# Mutating an antibody Fv against a Trp operon repressor homolog

The target is a bacterial Trp operon repressor homolog: MKPHWHKFLSLCLKAKNQTELSQLLDCFLTIEEKNDIADRYTIIQELLKEKLTQRDIALKYHVSIAKITRGSNALKSLSDNTIQFLKKNMVS

The starting binder is an antibody Fv: VH: QVQLQQSGAELMKPGASVKISCKATGYSSTSYSMAWVKQRPGHGLEWIGEIFQDSGRTNYNEKFKGKATFTADTSSNTAYMQLSSLTSEDSAVYYCARSAGRQQVIQYWGQGTTLTVSS VL: DIQMTQTTSSLSASLGDRVTISCRASQDIEKILNWYQQKPDGTVKLLIYYANKLQSGVPSRFSGSGSGTDYSLTISNLEQEDIATYFCQQMASLRLTFGGGTKLEIK

Here is the predicted structure of the unmutated complex.
């Protein structure tokens, strides 16, 4: 992990609300990168619901199979505690 | 665990329509898709499309739009493919195939249904 | 569409041989590739998924490898029951495509 990643996370934690965080992230993320994060959020949310097949998610949301696969692999690397946190905050 | 049984061979005339069935037996608690595949001698395997069990959405190969129509009857665990306006080019063996496992890979295949279209 | 090419349409080998069947994709498919066996009676069976993962119940003499655009299926210690046609198939796009198949015969 590059050392400035930790500094970036620390900077994000200084934002007091969504407006400040959004303005901060405008400095670091392009429109395309924001869209990729939004796609990743949708993919993770649908994968955690365990309702639709991966291919059905790709079809429904017009995202590539490659993005679905990367999202699925990202979930497999997470601790059980992190998975439960995501389920609580992204599903229901 | 899942077994797929397809309807029997069909002999059809040009211009007719035919409906091939694919009945699933066995239990699965995961969402799946049912794919349909065409095989002609010398042409290999062609994916026609799929129907998603949970949503009912269909995803057709553009080559087969207007030719093939997928439906399913969840009460009988049976998927159907209708082929319309038959020509000799539709003569082939047709397979249904179902996804399974965490990767939802096509794993279970039916035995195939031979369609012969002759004048 | 992602084109899948199996350059060798027919292959002859002896019992006990090691056989390698090649498959090339027209673009990077990120290992989202499966191998299927079709027996002469038409029965189709999944062998390998995600380029190199062996499906349950498939003999360990089957293995898969590759990345990017180039993939292969290897059969070690060829047996009579391995007479079949072998197809690769990509799932990297919403439109699935198969390779043309490689027919394996025992000489």

The Fv sits over a target loop running from Lys51 to Thr53 and the helix that follows it. Heavy Glu50 forms a salt bridge with target Arg55, heavy Phe52 lies across the start of that helix, and the light chain reaches over to target Thr69 and Arg70.

All structures and binding effects here are computed predictions, not measurements. Numbering is sequential along each chain. Binder residues are labelled heavy or light, and unlabelled residues belong to the target. Each trial mutates the incumbent, the best design so far, and is compared with it.

## CDR-L3 and the surrounding loops

Trial 1 is light S93T, and predicted recognition of the target is intact. Serine and threonine both hydrogen-bond to Arg55 through their backbone, so the extra methyl in CDR-L3 plausibly has little to add. The starting design remains the incumbent.

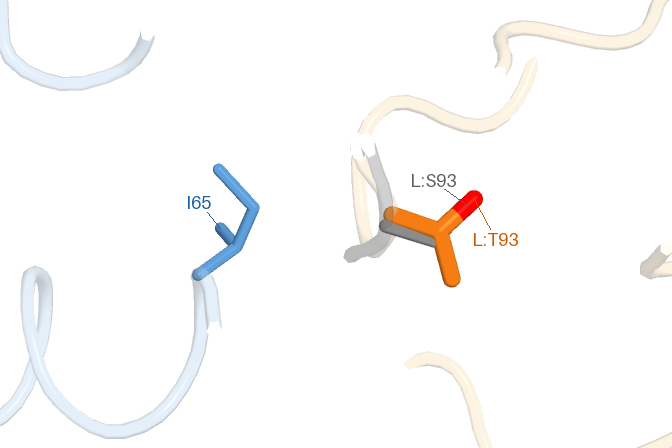
Light S93T near target Ile65, with the old side chain gray, the new one orange and target residues blue. In every panel, a dashed line is a polar contact in that particular model; the description keeps to bonds found in a majority of the models.

Trial 2 is heavy N59Y + heavy Q104Y + light I32E, and its predicted affinity comes out far behind the incumbent's. Heavy Asn59 only grazes Arg55 and Leu59, heavy Gln104 rests on Thr53, and light Ile32 leans on Thr69. The variant cannot be placed reliably on the target, so the cost of the added rings and the added charge cannot be separated.

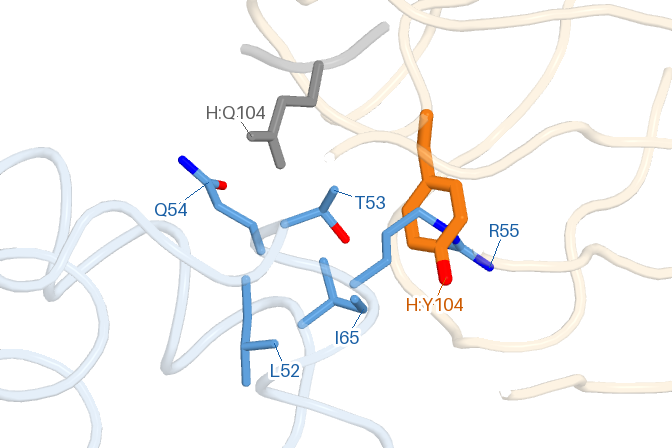
Heavy Q104Y, overlaid on the earlier pose, with target Thr53, Gln54, Arg55 and Ile65.

## CDR-H2 and the light-chain edge

With heavy D54Y in place for trial 3, the binder is predicted to bind more tightly. The aspartate in CDR-H2 touches Lys51 and forms a salt bridge with it. Tyrosine gives up the charge pair but lies against both Lys51 and Leu52, which suggests that covering their nonpolar carbons is worth more here. This variant becomes the incumbent.

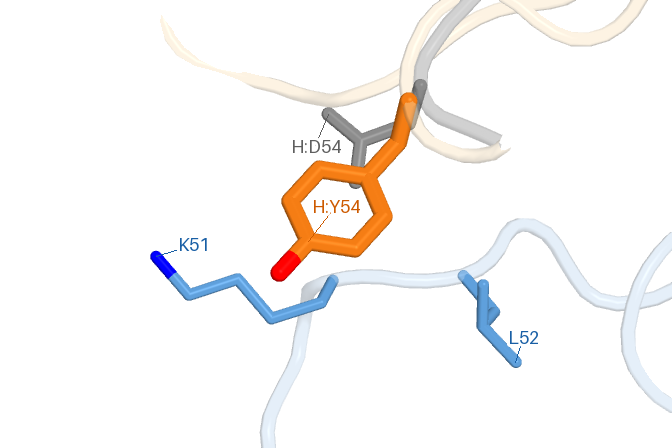
Heavy D54Y beside target Lys51 and Leu52.

If heavy F52W + light E30D is engineered in, as in trial 4, the target is expected to find a far looser partner. Heavy Phe52 sits against Arg55 and Asp56, while light Glu30 in CDR-L1 pairs with Arg70. Both mutations look conservative, yet no dependable complex emerges. The larger ring may crowd the helix, or the shorter acid may fall short of its partner.

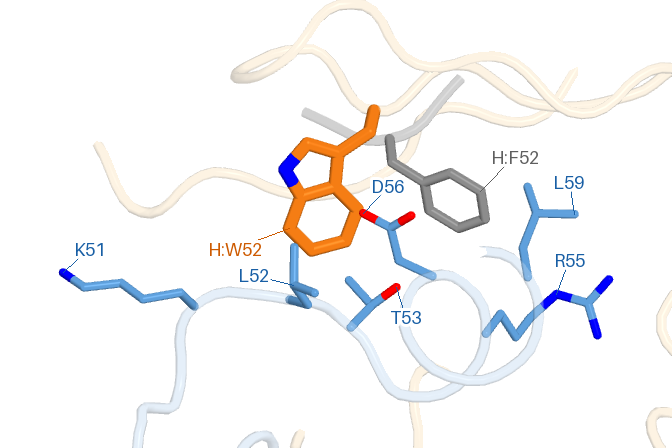
Heavy F52W, overlaid on the earlier pose, with target Thr53, Arg55, Asp56 and Leu59.

In trial 5, heavy T58F + light E30R + light L96Q is set against the incumbent, and its computed binding is far inferior. The mutations enlarge a residue that only brushes Leu59, reverse the charge facing Arg70, and replace a leucine touching Arg55 with a polar amide. Charge repulsion is one possible cause, but the modelled pose is too uncertain to say.

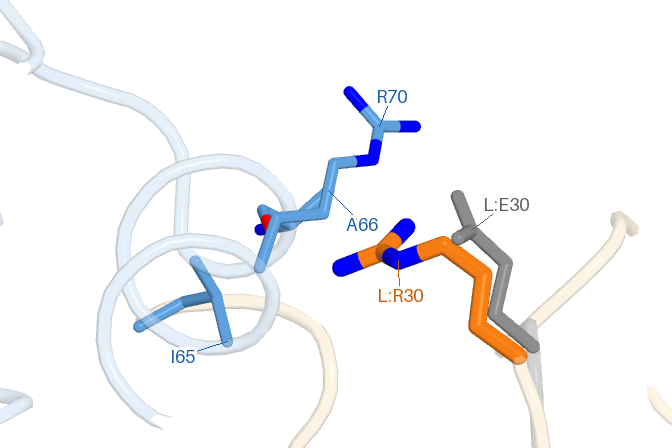
Light E30R, overlaid on the earlier pose, with target Ile65, Ala66 and Arg70.

## CDR-H1 and CDR-H3 near Thr53 and Gln54

After heavy Y32S in trial 6, the binder is predicted to hold on about as tightly as the incumbent does. Tyrosine and serine alike make only glancing contact with Thr53, so this CDR-H1 ring seems dispensable. Heavy Phe52 picks up contact with Thr53 to no evident benefit, and the mutation is not kept.

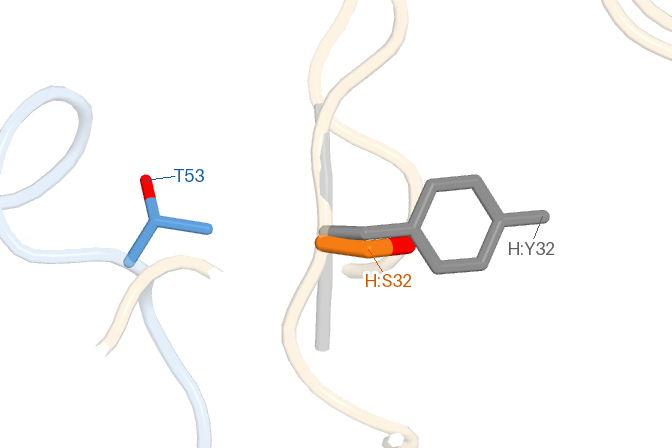
Heavy Y32S beside target Thr53.

Trial 7 is heavy R102N + light L96I, and predicted recognition is better. Heavy Arg102 in CDR-H3 merely skims target Glu50, Gln54 and Lys76, whereas the asparagine's backbone hydrogen-bonds to Gln54. Heavy Gly101 gains a backbone-to-backbone bond with Gln54, and heavy Gln104 leaves Thr53 to bond with Gln54 too. Heavy Phe52 now meets Thr53, and light Ile96 touches Arg55 as leucine did.

A better-seated CDR-H3 is a plausible explanation, though neither mutation is tested alone. Both pass into the new incumbent.

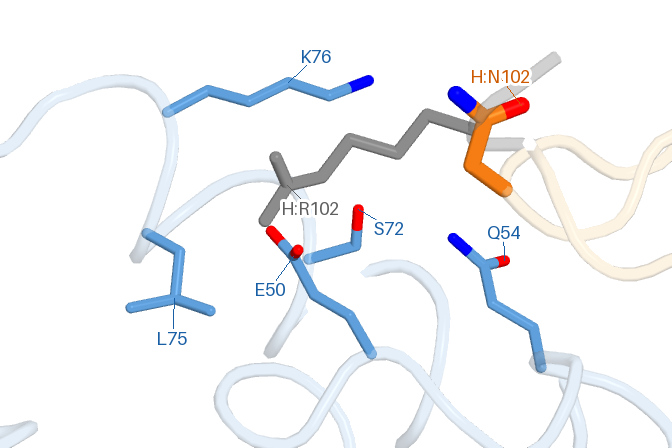
Heavy R102N with target Glu50, Gln54 and Lys76.

The predicted affinity of heavy Y32D + heavy E50R + heavy G101F, trial 8, comes out far behind. The variant puts an acid near Thr53, turns the salt-bridge partner of Arg55 positive, and adds a ring to the glycine that bonds with Gln54. Arginine facing arginine is a natural suspect, although there is no trustworthy pose to check.

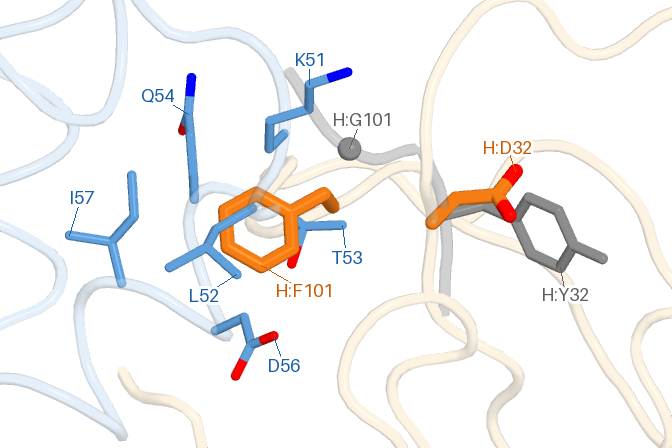
Heavy G101F and heavy Y32D, overlaid on the earlier pose, with target Lys51 through Gln54.

With heavy Y32R + light E30K + light M91Q in trial 9, the binder is predicted to bind far more loosely. Positive charges arrive near Thr53 and opposite Arg70, and the methionine resting on Arg55 becomes polar. The model finds no convincing placement, which leaves each mutation's share of the loss unknown.

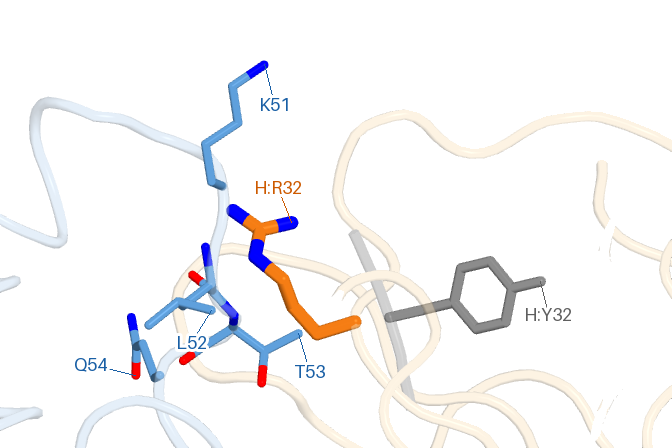
Heavy Y32R, overlaid on the earlier pose, with target Lys51 through Gln54.

## Around the Lys51 loop and Arg55

Trial 10 engineers in heavy Y54S + heavy N102H + heavy V105T, and the target is expected to find this a looser partner. Heavy Ser54 hydrogen-bonds to the Lys51 backbone but loses the tyrosine's coverage of Lys51 and Leu52. Heavy His102 keeps the backbone bond to Gln54, and heavy position 105 has no steady contact either way. The missing ring is the likeliest cause, in line with trial 3, though it is not isolated here.

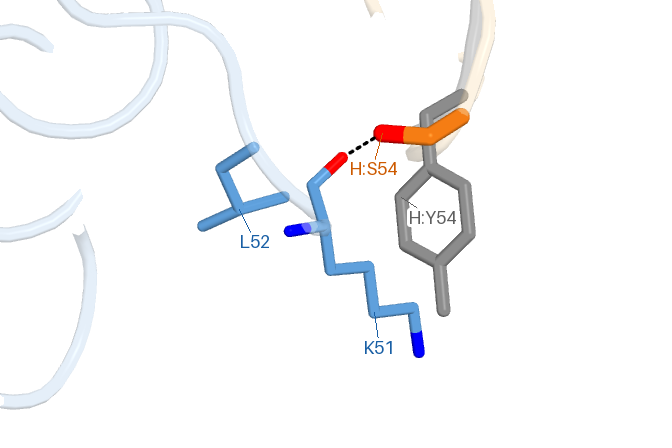
Heavy Y54S beside target Lys51 and Leu52.

Set against the incumbent in trial 11, heavy S31D shows inferior computed binding. The serine hydrogen-bonds to the backbone of Lys51, while aspartate only brushes target Glu50, Lys51 and Thr53. A hydroxyl can donate a hydrogen bond and a carboxylate cannot, which may explain the loss. The nearby target acid could add repulsion.

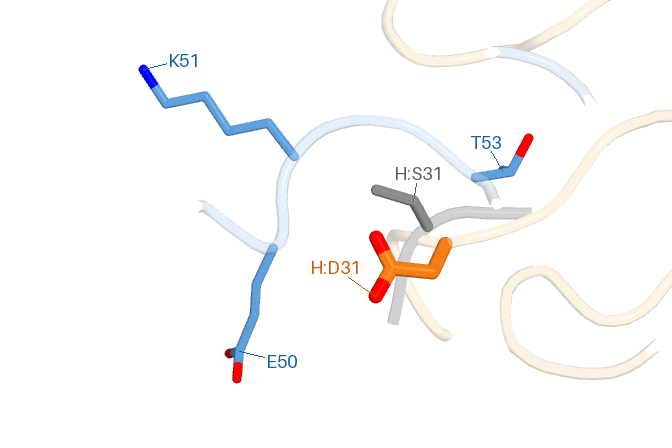
Heavy S31D with target Glu50, Lys51 and Thr53.

After heavy F52V + light I96E in trial 12, the binder is predicted to hold on more loosely. Where phenylalanine covers Thr53, Arg55 and Asp56, valine scarcely reaches Thr53 and Asp56. Light Glu96 gains a salt bridge with Arg55, and light Tyr50 picks up Thr69 and Asn73. However, heavy Tyr54 leaves Lys51 and Leu52, and heavy Glu50 no longer nestles against Arg55. The new contacts apparently fail to repay the lost packing.

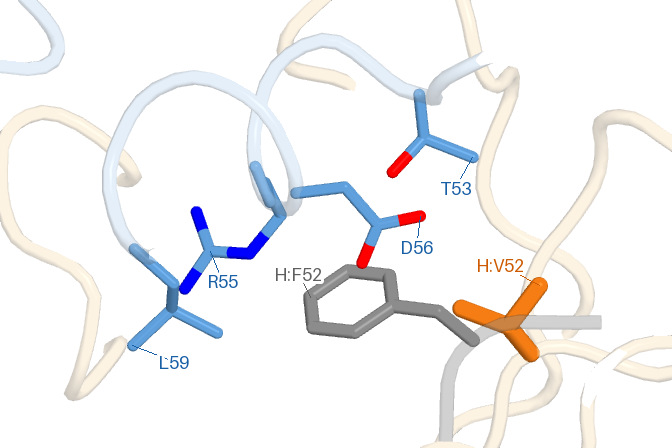
Heavy F52V with target Thr53, Arg55, Asp56 and Leu59.

Trial 13 is heavy Y32L, and predicted recognition is intact. Leucine only grazes Thr53, just as tyrosine and serine do, and a new contact between heavy Phe52 and Leu59 makes no clear difference. The incumbent stays.

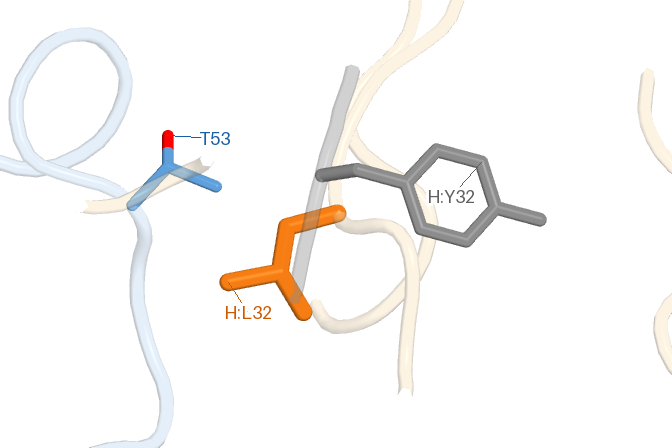
Heavy Y32L beside target Thr53.

## The heavy chain facing the target helices

In trial 14, the predicted affinity of heavy S33G + heavy S99E + heavy Q104F comes out ahead. Heavy Ser99 has no steady contact, but glutamate there forms a salt bridge with Arg55. Heavy Gln104 bonds to Gln54 and touches Ile65, whereas phenylalanine fits against Gln54, Arg55, Ile65 and Ile68. Heavy position 33 still only skims Thr53.

Heavy Phe52 and heavy Asn59 also gain contact with Leu59. In exchange, heavy Phe52 leaves Thr53, heavy Glu50 keeps only its salt bridge with Arg55, and light Glu30 loses Arg70. The added acid and the ring against the isoleucines both make chemical sense, but the credit belongs to the set, which becomes the incumbent.

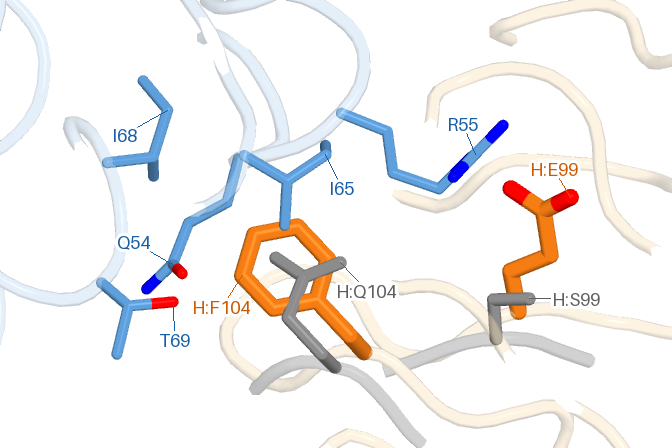
Heavy Q104F and heavy S99E with target Gln54, Arg55, Ile65 and Ile68.

With heavy G33P + heavy F52Y + heavy F104S in trial 15, the binder is predicted to bind far more loosely. Proline constrains the backbone near Thr53, a hydroxyl joins the ring lying on Arg55, Asp56 and Leu59, and serine removes the ring that meets Ile65 and Ile68. Any of these could matter, and no reliable complex is available to tell them apart.

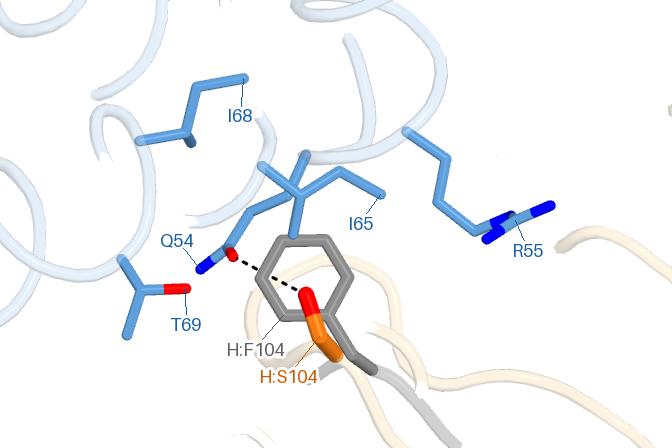
Heavy F104S with target Gln54, Arg55, Ile65 and Ile68.

If heavy G33R alone is engineered in, as in trial 16, the target is expected to find a far looser partner. Glycine here hardly contacts Thr53, yet arginine leaves the pose unresolved. Since serine and glycine are both accommodated, the likely problem is bulk, positive charge near Arg55, or both. A position with little contact may still have little room.

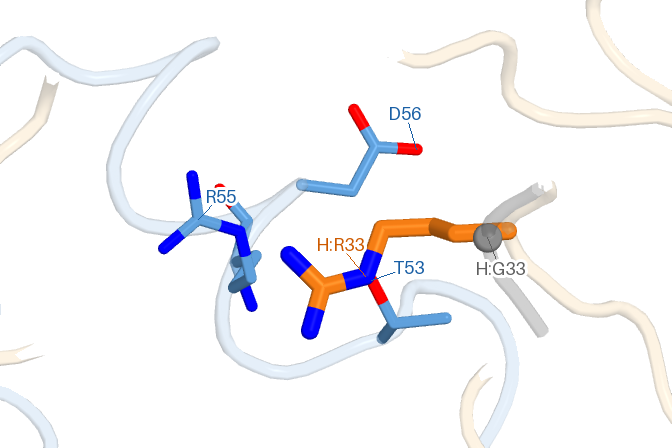
Heavy G33R, overlaid on the earlier pose, with target Thr53, Arg55 and Asp56.

Trial 17 sets heavy G101F against the incumbent, and computed binding is indistinguishable. The backbone bond to Gln54 survives, and the ring adds contact from target Glu50 through Thr53. The contacts do not explain why this brings no gain. Its tolerance here points toward the other mutations in trial 8, although the background has since changed. Glycine stays.

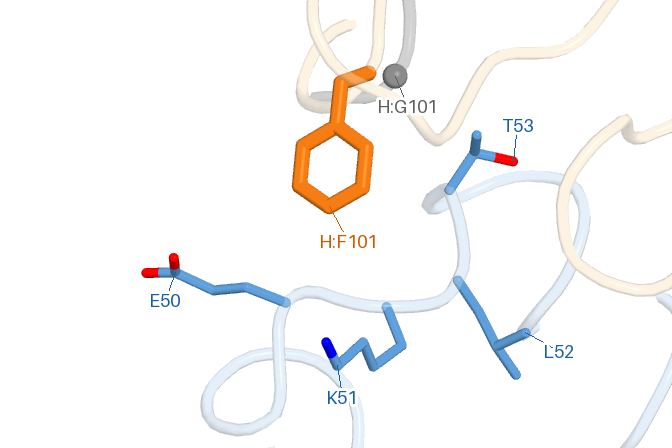
Heavy G101F beside target Glu50, Lys51, Leu52 and Thr53.

After heavy E50P + heavy F52L + heavy G101D in trial 18, the binder is predicted to hold on far more loosely. The mutations remove an acid paired with Arg55, shrink the side chain covering Arg55, Asp56 and Leu59, and put a charge beside the backbone bond to Gln54. Without a credible pose, none can be singled out.

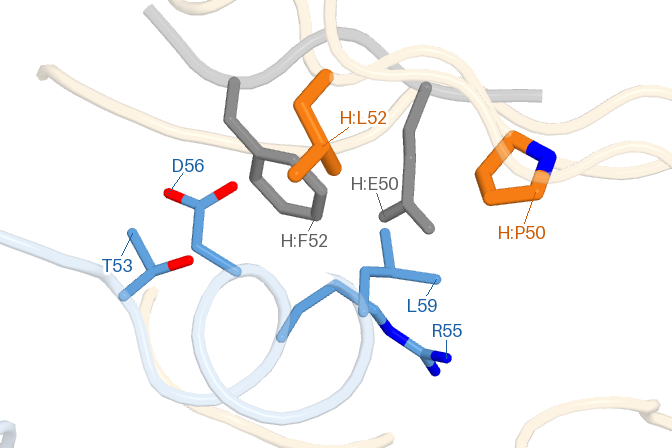
Heavy F52L and heavy E50P with target Thr53, Arg55, Asp56 and Leu59.

## What this target wants

The best design is the incumbent from trial 14, carrying heavy S33G + heavy D54Y + heavy S99E + heavy R102N + heavy Q104F + light L96I. It is predicted to bind far better than the start, with moderate confidence in the modelled interface.

Its sequence is: VH: QVQLQQSGAELMKPGASVKISCKATGYSSTSYGMAWVKQRPGHGLEWIGEIFQYSGRTNYNEKFKGKATFTADTSSNTAYMQLSSLTSEDSAVYYCAREAGNQFVIQYWGQGTTLTVSS VL: DIQMTQTTSSLSASLGDRVTISCRASQDIEKILNWYQQKPDGTVKLLIYYANKLQSGVPSRFSGSGSGTDYSLTISNLEQEDIATYFCQQMASLRITFGGGTKLEIK

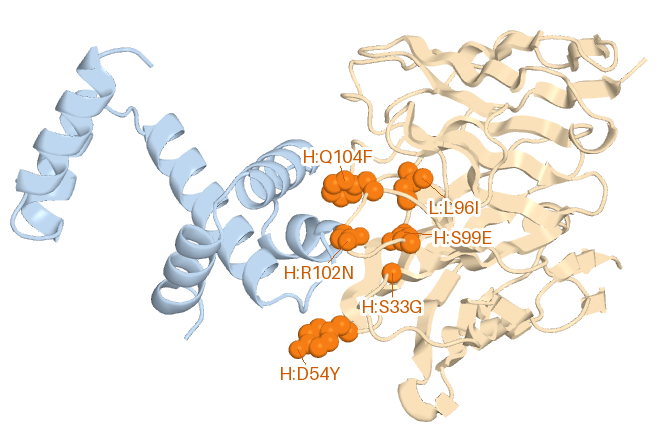
The final complex, with the target pale blue, the binder pale orange and side chains that differ from the start as orange spheres.

The predictions favor a binder built around target Arg55. Acids at heavy 50 and 99 meet its charge, nonpolar side chains at light 91, 94 and 96 flank it, and the CDR-L3 backbone hydrogen-bonds to it. They also favor aromatic cover: tyrosine at heavy 54 over Lys51 and Leu52, phenylalanine at heavy 52 along the helix, and phenylalanine at heavy 104 against Ile65 and Ile68. Of these rings, only the tyrosine's benefit is isolated by a single mutation.

The favored polar contacts are heavy Ser31 to the Lys51 backbone and the backbone of heavy 101 and 102 to Gln54. Heavy Ser55 and heavy Arg57 engage Asp56, though neither is varied. Heavy 32 accepts serine or leucine, light 93 accepts threonine, and heavy 101 accepts phenylalanine, all without predicted gain.

The predictions argue directly against aspartate at heavy 31 and arginine at heavy 33, where a small residue seems to fit best. Replacing heavy Glu50 or heavy Phe52 also looks risky, as does making light 91 or 96 polar or light 30 positive, though that evidence comes only from combined mutations.